The target, a substrate binding domain-containing protein from Pseudomonadota: MHLTQAVNVFLREHPNLSIHLELSDKLLDLVAERIDLAVRITNHPDPNLVARKLAPCRSLIAATPEYFARFGTPKHPEDLRHHRYLTHANINRKEWFFYQENQELVLELTSQLTTNETTVLLNSVLSHSGVAMLPKYLIEDYLQNGQLQAVLTDWQLPEFAIYLLYPSRHKLPLAVRALVDFLAGYFADRDW

The starting minibinder, 64 residues long: SPEPFRLPAVFFPEGGSLIATALSERRLAVRIRSGNYQLDQELELTDDGRLVVIESRERITPSQ

Predicted complex (target, then binder):
Amino acid sequence: MHLTQAVNVFLREHPNLSIHLELSDKLLDLVAERIDLAVRITNHPDPNLVARKLAPCRSLIAATPEYFARFGTPKHPEDLRHHRYLTHANINRKEWFFYQENQELVLELTSQLTTNETTVLLNSVLSHSGVAMLPKYLIEDYLQNGQLQAVLTDWQLPEFAIYLLYPSRHKLPLAVRALVDFLAGYFADRDW
Amino acid sequence: SPEPFRLPAVFFPEGGSLIATALSERRLAVRIRSGNYQLDQELELTDDGRLVVIESRERITPSQ
């Protein structure tokens, strides 16, 4: 109700003015204040919401064969310290976790490029500029056609997944239900 | 005719998100974020069960 109160205050201060409220602007501004459904790629879903896993979202360490010909193919995660490591800003950490058997390896890596645009990150990797942790679904075609090469595949990375998140409610509006069905079908049609 | 709803290609970086808010039984507002990119859409559920885009707004938020 804050928008309605603000409009009423404004009209009282400007008695010769008329206001036309466009529903689309008001509705778009209100989305952030109330959530009926969220989809997130995370390894830590909000514990205050009901979480439904739609699909795994696995990542691989990859670069072009040309990059590896110039910098060497890493055989151990510590070899990444001598590489041009590129990262996505949403990961936003200095420490990187690698798992093998029951062992955890934690590395501090300095990024040569940090970007919040996945297309920029992928294009930088495809241009032989470095090595990155990239979602498998994003690079699968490039792995199959030999443009990218995955490395350190004997190590496990932190497991992310695609989650539907919603409040603990027993009834969803029809449009929300339709979006859930669309998303569930969309993610079921692919190998993630 | 209105365009069917689809996920944009840039949705799927690590940490991408979609949030949705019901406006009515057959209308919802969707916000999709990926990095600096934001897409806001209003969708309508048609009588034959499809989600269609009624309104769409894009913006790019400057990096901080």

The site is built around a target strand running from D36 to I41, which pairs with the binder's first strand through L18 and A20. Nearby, a mostly hydrophobic target surface from P173 to F187 meets binder F5, L7, E25, L28, L45 and L51. The binder loop from F11 to G16 reaches toward target H88, I91, T118 and Y137. All the structures and outcomes here are computed predictions for this interface, not measurements.

The first variant, A22K+L28R, is predicted to bind much more weakly than the start. Binder A22 lies against target P173, and binder L28 sits among target A175, V176 and L179. Long, charged side chains probably suit these nonpolar surroundings poorly, but the variant has no reliable pose in which to check.

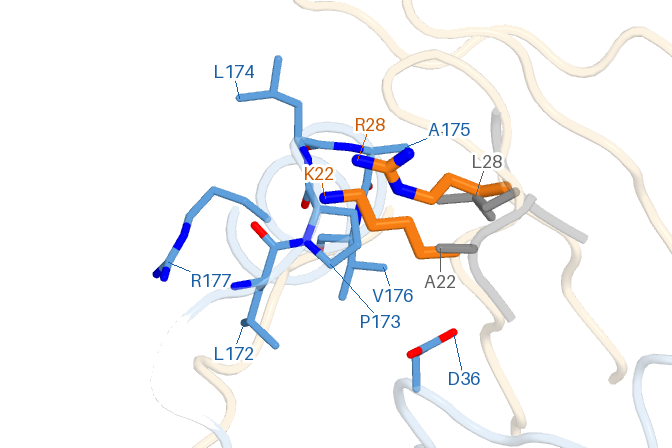
A22K+L28R overlaid on the earlier pose near target D36 and P173 to V176, with old side chains gray, new ones orange and target residues blue. Throughout, dashed lines are the polar contacts of just the one model drawn; a bond that most other predictions lack is treated as absent in the text.

E25W+D40M is predicted to weaken binding. Binder E25 rests on target P173 and hydrogen-bonds to the backbone of L174 and A175. Tryptophan keeps the A175 bond and leans on L174, but gives up the rest. Binder M40 finds target L28 as the pose shifts, which apparently does not compensate.

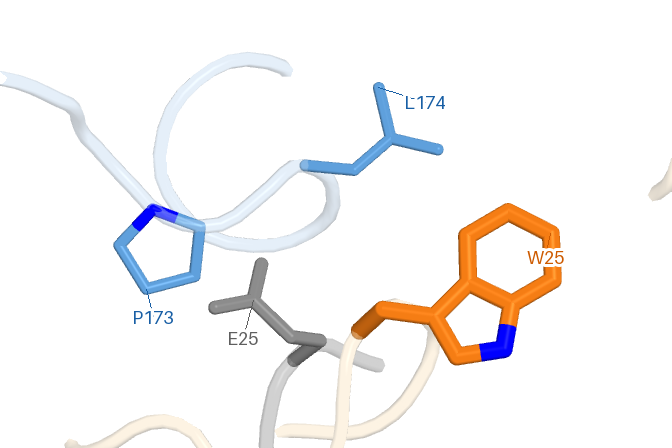
E25W beside target P173 and L174.

With E25K+L28D, predicted binding is far weaker, and again no trustworthy pose emerges. Lysine cannot accept a backbone hydrogen bond as glutamate can, and aspartate puts a charge against target V176 and L179. Both charged replacements of binder L28 have now fared badly, though neither was made alone.

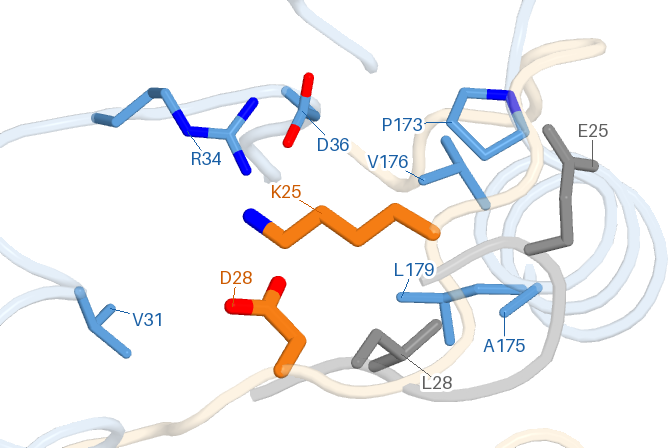
E25K+L28D overlaid on the earlier pose near target P173, A175, V176 and L179.

E3D+E14F is predicted to stabilize the complex and becomes the running best. Binder position 3 has no lasting contact either way, so position 14 is the likelier cause. Glutamate there reached only target I91, whereas the phenyl ring also meets H88, M133, L134 and P135. Filling this largely nonpolar pocket seems to outweigh losing binder P13's contact with target H88 and binder G16's backbone bond to target I41.

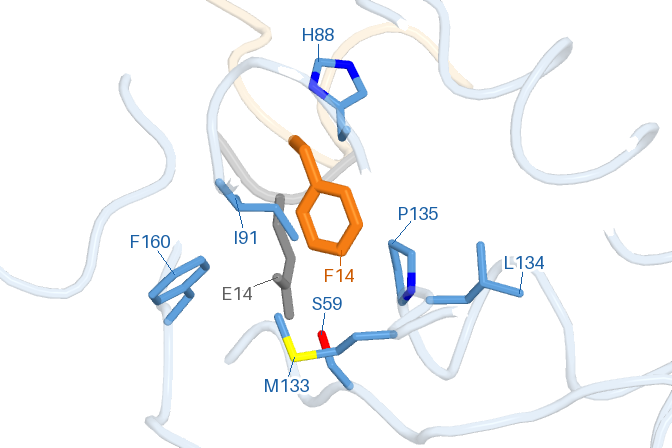
E14F among target H88, I91, M133, L134 and P135.

R31F+R59I leaves predicted binding about where it was, and is not kept. Binder R31 only grazes target L28 and R59 has no steady partner. Neither new hydrophobic side chain finds anything to settle against.

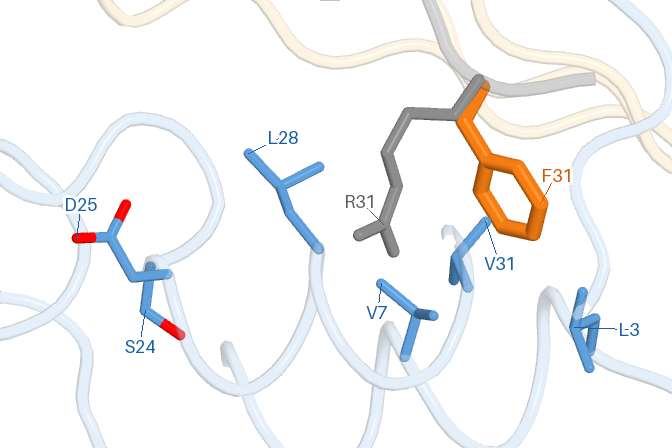
R31F near target L28 and V31.

S24A+R59K likewise makes little predicted difference. Serine or alanine at binder position 24 just brushes target P173, and position 59 stays clear of the interface. The pose moves and binder N36 gains a hydrogen bond to target E117, with no net benefit.

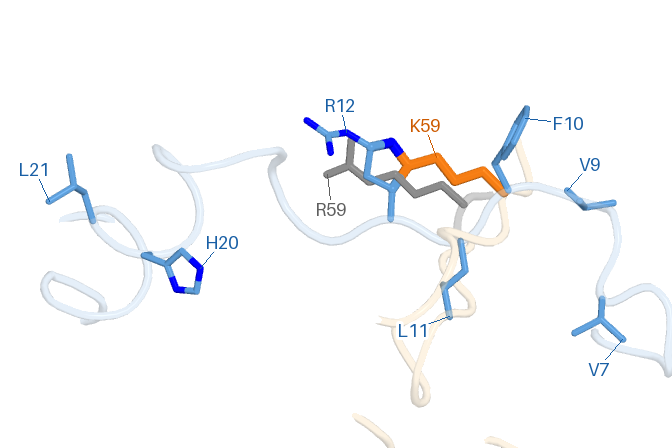
R59K with target V7, V9 to R12, H20 and L21.

For R26M+E42V, the modelled interaction is essentially unchanged. Binder M26 lies against target L174, which arginine hardly reached, and V42 has no partner. Binder L7 and F14 lose touch with target F187 and M133, respectively, so gains and losses may cancel.

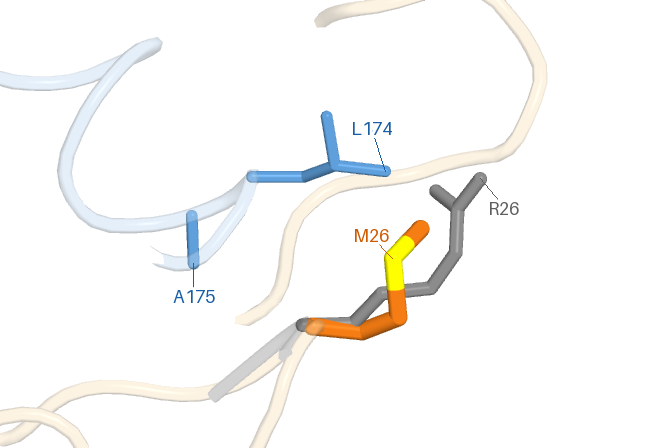
R26M beside target L174 and A175, with the old binder overlaid on the new pose.

A22Y+R31N is predicted to destabilize the complex greatly. Binder Y22 keeps its backbone bond to target D36 and lies against D36 and P173, but binder I19 comes away from target A38, and binder E25 from P173. Since position 31 tolerated phenylalanine and was scarcely engaged, I suspect crowding at position 22, although these modest contact changes hardly explain so large a drop.

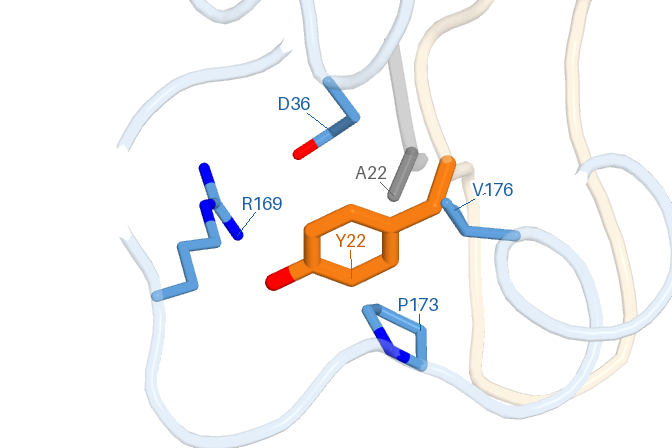
A22Y near target D36, P173 and V176.

F12Y+L18K is also predicted to bind much more weakly. Binder position 12 trades target F187 for L138, and in the shifted pose F14 loses target M133 and L134. Binder K18 preserves the strand pairing with target V39, but brings a charge to that hydrophobic side chain. That is a plausible cost, though the tyrosine may share the blame.

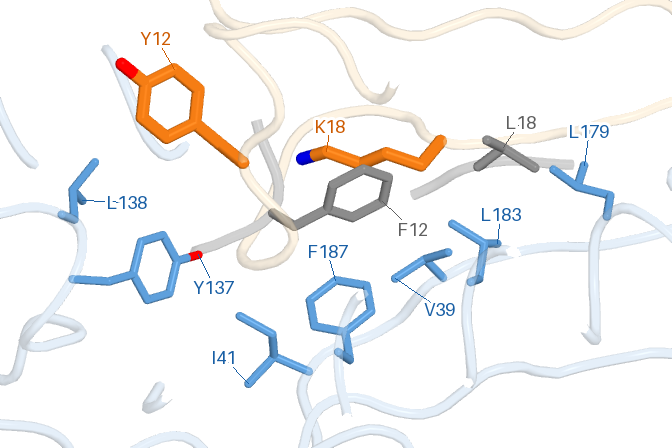
F12Y+L18K near target V39, Y137, L138 and F187.

The modelled interaction gets weaker with A20L+E42W. Binder L20 gains nonpolar contacts with target I35, L37, V176 and L179, while W42 merely skims target L28. However, the strand pairing slips: binder position 20 now bonds to target I35 instead of D36 and L37, and binder L18 to target L37 instead of V39. The larger side chain seems to win its packing at the expense of the original register.

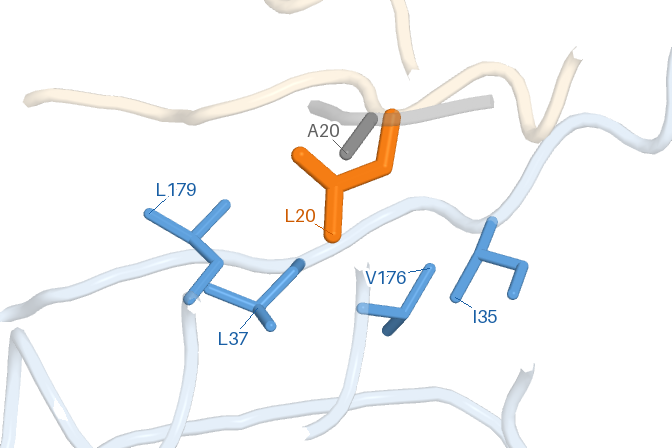
A20L among target I35, L37, V176 and L179, with the old binder overlaid on the new pose.

F12D+S34E is predicted to bind more tightly and takes over as the running best. Binder D12 leaves target F187 and hydrogen-bonds to Y137, and binder E34 makes a hydrogen bond to target T118 that serine lacked. Both partners carry hydroxyls, good donors for a carboxylate. As the pose adjusts, binder P13 settles against target I162, F187 and W192, perhaps taking over the hydrophobic role of F12. The two replacements cannot be credited separately.

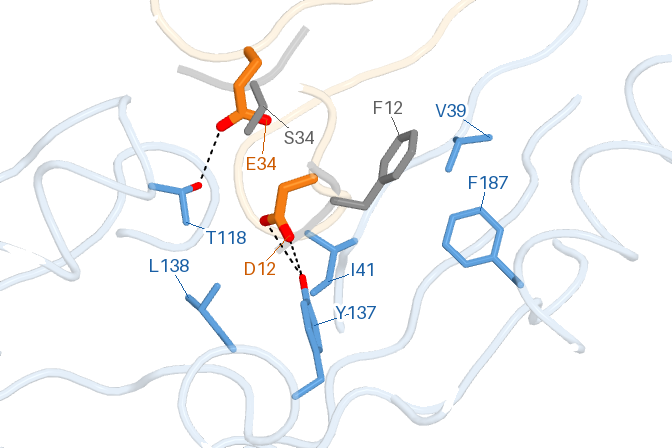
F12D+S34E near target T118, Y137 and F187.

Predicted binding is weaker for P13F+F14M. Binder F13 gains target V39 and I41 but loses W192, M14 fails to reach target L121, and binder D12 no longer lies against target Y137. Both new residues are hydrophobic, so the loop probably also depends on the shape of a rigid proline followed by a flat ring.

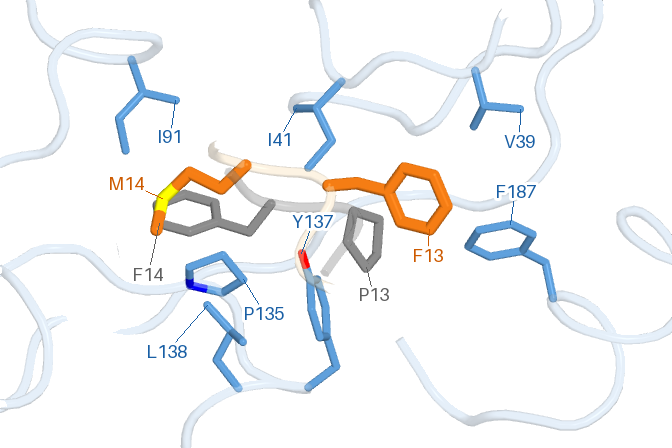
P13F+F14M among target V39, I41, I91, P135, Y137 and F187.

R26N+R31Y is predicted to weaken binding. In the current pose, binder R31 lies against target L28 and hydrogen-bonds to its backbone, and tyrosine does neither. Binder N26 remains marginal, while I19 loses target V31 and A38. Position 31 may matter more now than when phenylalanine was tolerated there.

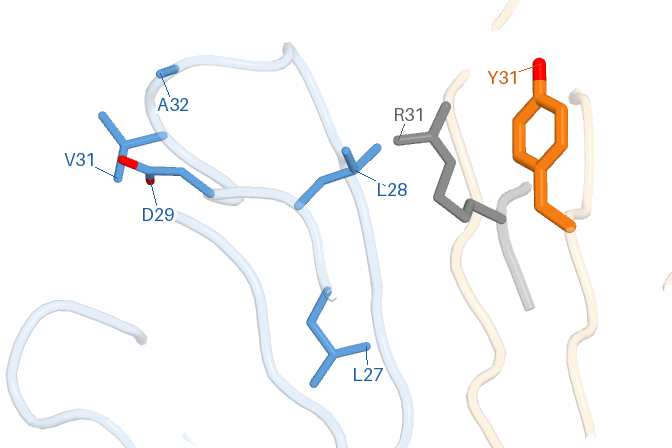
R31Y near target L28, V31 and A32.

With I19D+I60V, the modelled interaction gets stronger, and this becomes the running best. Binder D19 gives up isoleucine's contacts with target V31 and A38, keeps I35, and forms a salt bridge with R40. Binder L18 also gains a backbone hydrogen bond to target R40. Position 60 stays out of the interface, so the charge pair is the likely source of the gain.

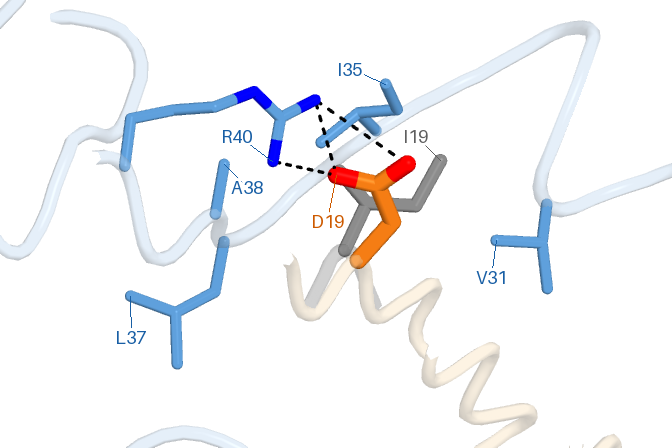
I19D near target V31, I35, A38 and R40.

P4R+A29R is predicted to destabilize the complex. Binder R4 finds no partner, while R29 and R31 both form salt bridges with target E33. Meanwhile binder G15 and A22 lose backbone bonds to target N90 and R34, respectively, and binder T21 leaves target V31. The new charge pairs apparently do not repay those losses.

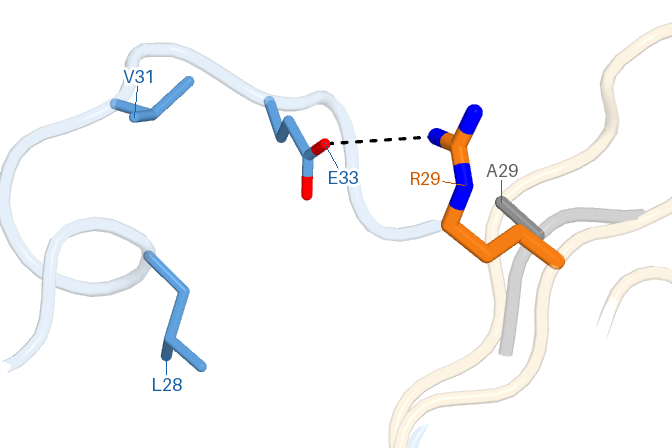
A29R near target L28, V31 and E33.

S56A+T61S has no appreciable effect on predicted binding and is not carried forward. Neither binder position engages the target before or after.

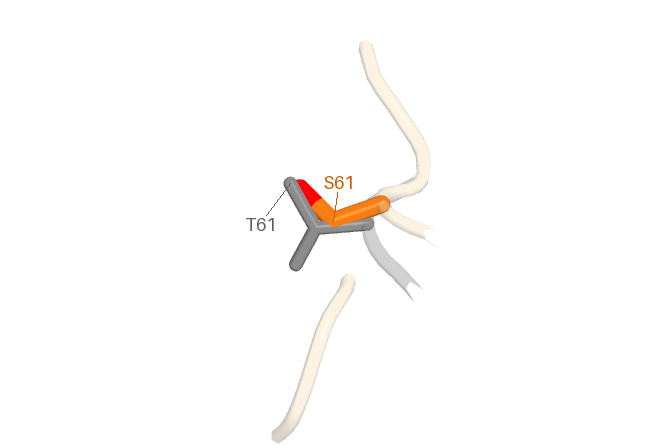
T61S, with no target residue close enough to be drawn.

P13A+F14E is predicted to bind far more weakly. Binder A13 loses proline's hold on target I162, F187 and W192. Binder E14 touches only target I91, as it did at the start, abandoning I41, H88, T118, L121 and P135. The hydrogen bonds from binder D12 to target Y137 and binder G15 to target N90 also go, consistent with positions 13 and 14 anchoring the whole loop.

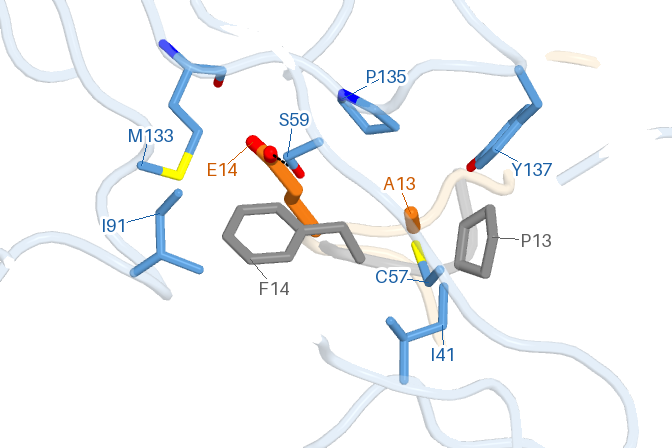
P13A+F14E near target I41, I91, P135 and Y137, with the old binder overlaid on the new pose.

The best design overall carries E3D+F12D+E14F+I19D+S34E+I60V. It has a confidently modelled interface and is predicted to bind much more tightly than the start.

Its sequence: SPDPFRLPAVFDPFGGSLDATALSERRLAVRIREGNYQLDQELELTDDGRLVVIESRERVTPSQ

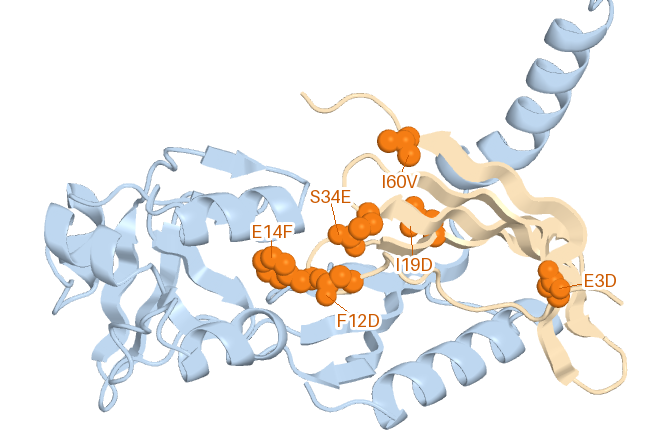
The whole final complex, with the target pale blue, the binder pale orange and side chains that differ from the start as orange spheres.

The predictions favor a binder that pairs in register with target D36 to V39, with a hydrophobic L18 and small residues at positions 20 and 22. In the preceding loop, they favor phenylalanine at 14 for the target pocket around H88, I91 and P135, and proline at 13 against I162, F187 and W192. Binder F5, L7, L28, L45 and L51 cover the target's L174 to Y186 surface and look best kept hydrophobic.

Acidic side chains are favored where they have a specific partner: binder D12 with target Y137, D19 with R40, E25 with the L174 backbone, and E34 with T118. Binder R31 seems worth keeping for its bond to the target backbone, while positions 56, 59 and 61 appear to matter little. Since the replacements came in pairs, these assignments remain inferences. They argue against charge at binder positions 14, 18 and 28, bulk at 20, 22 and 25, and new contacts that come at the cost of the strand pairing or the loop's fit.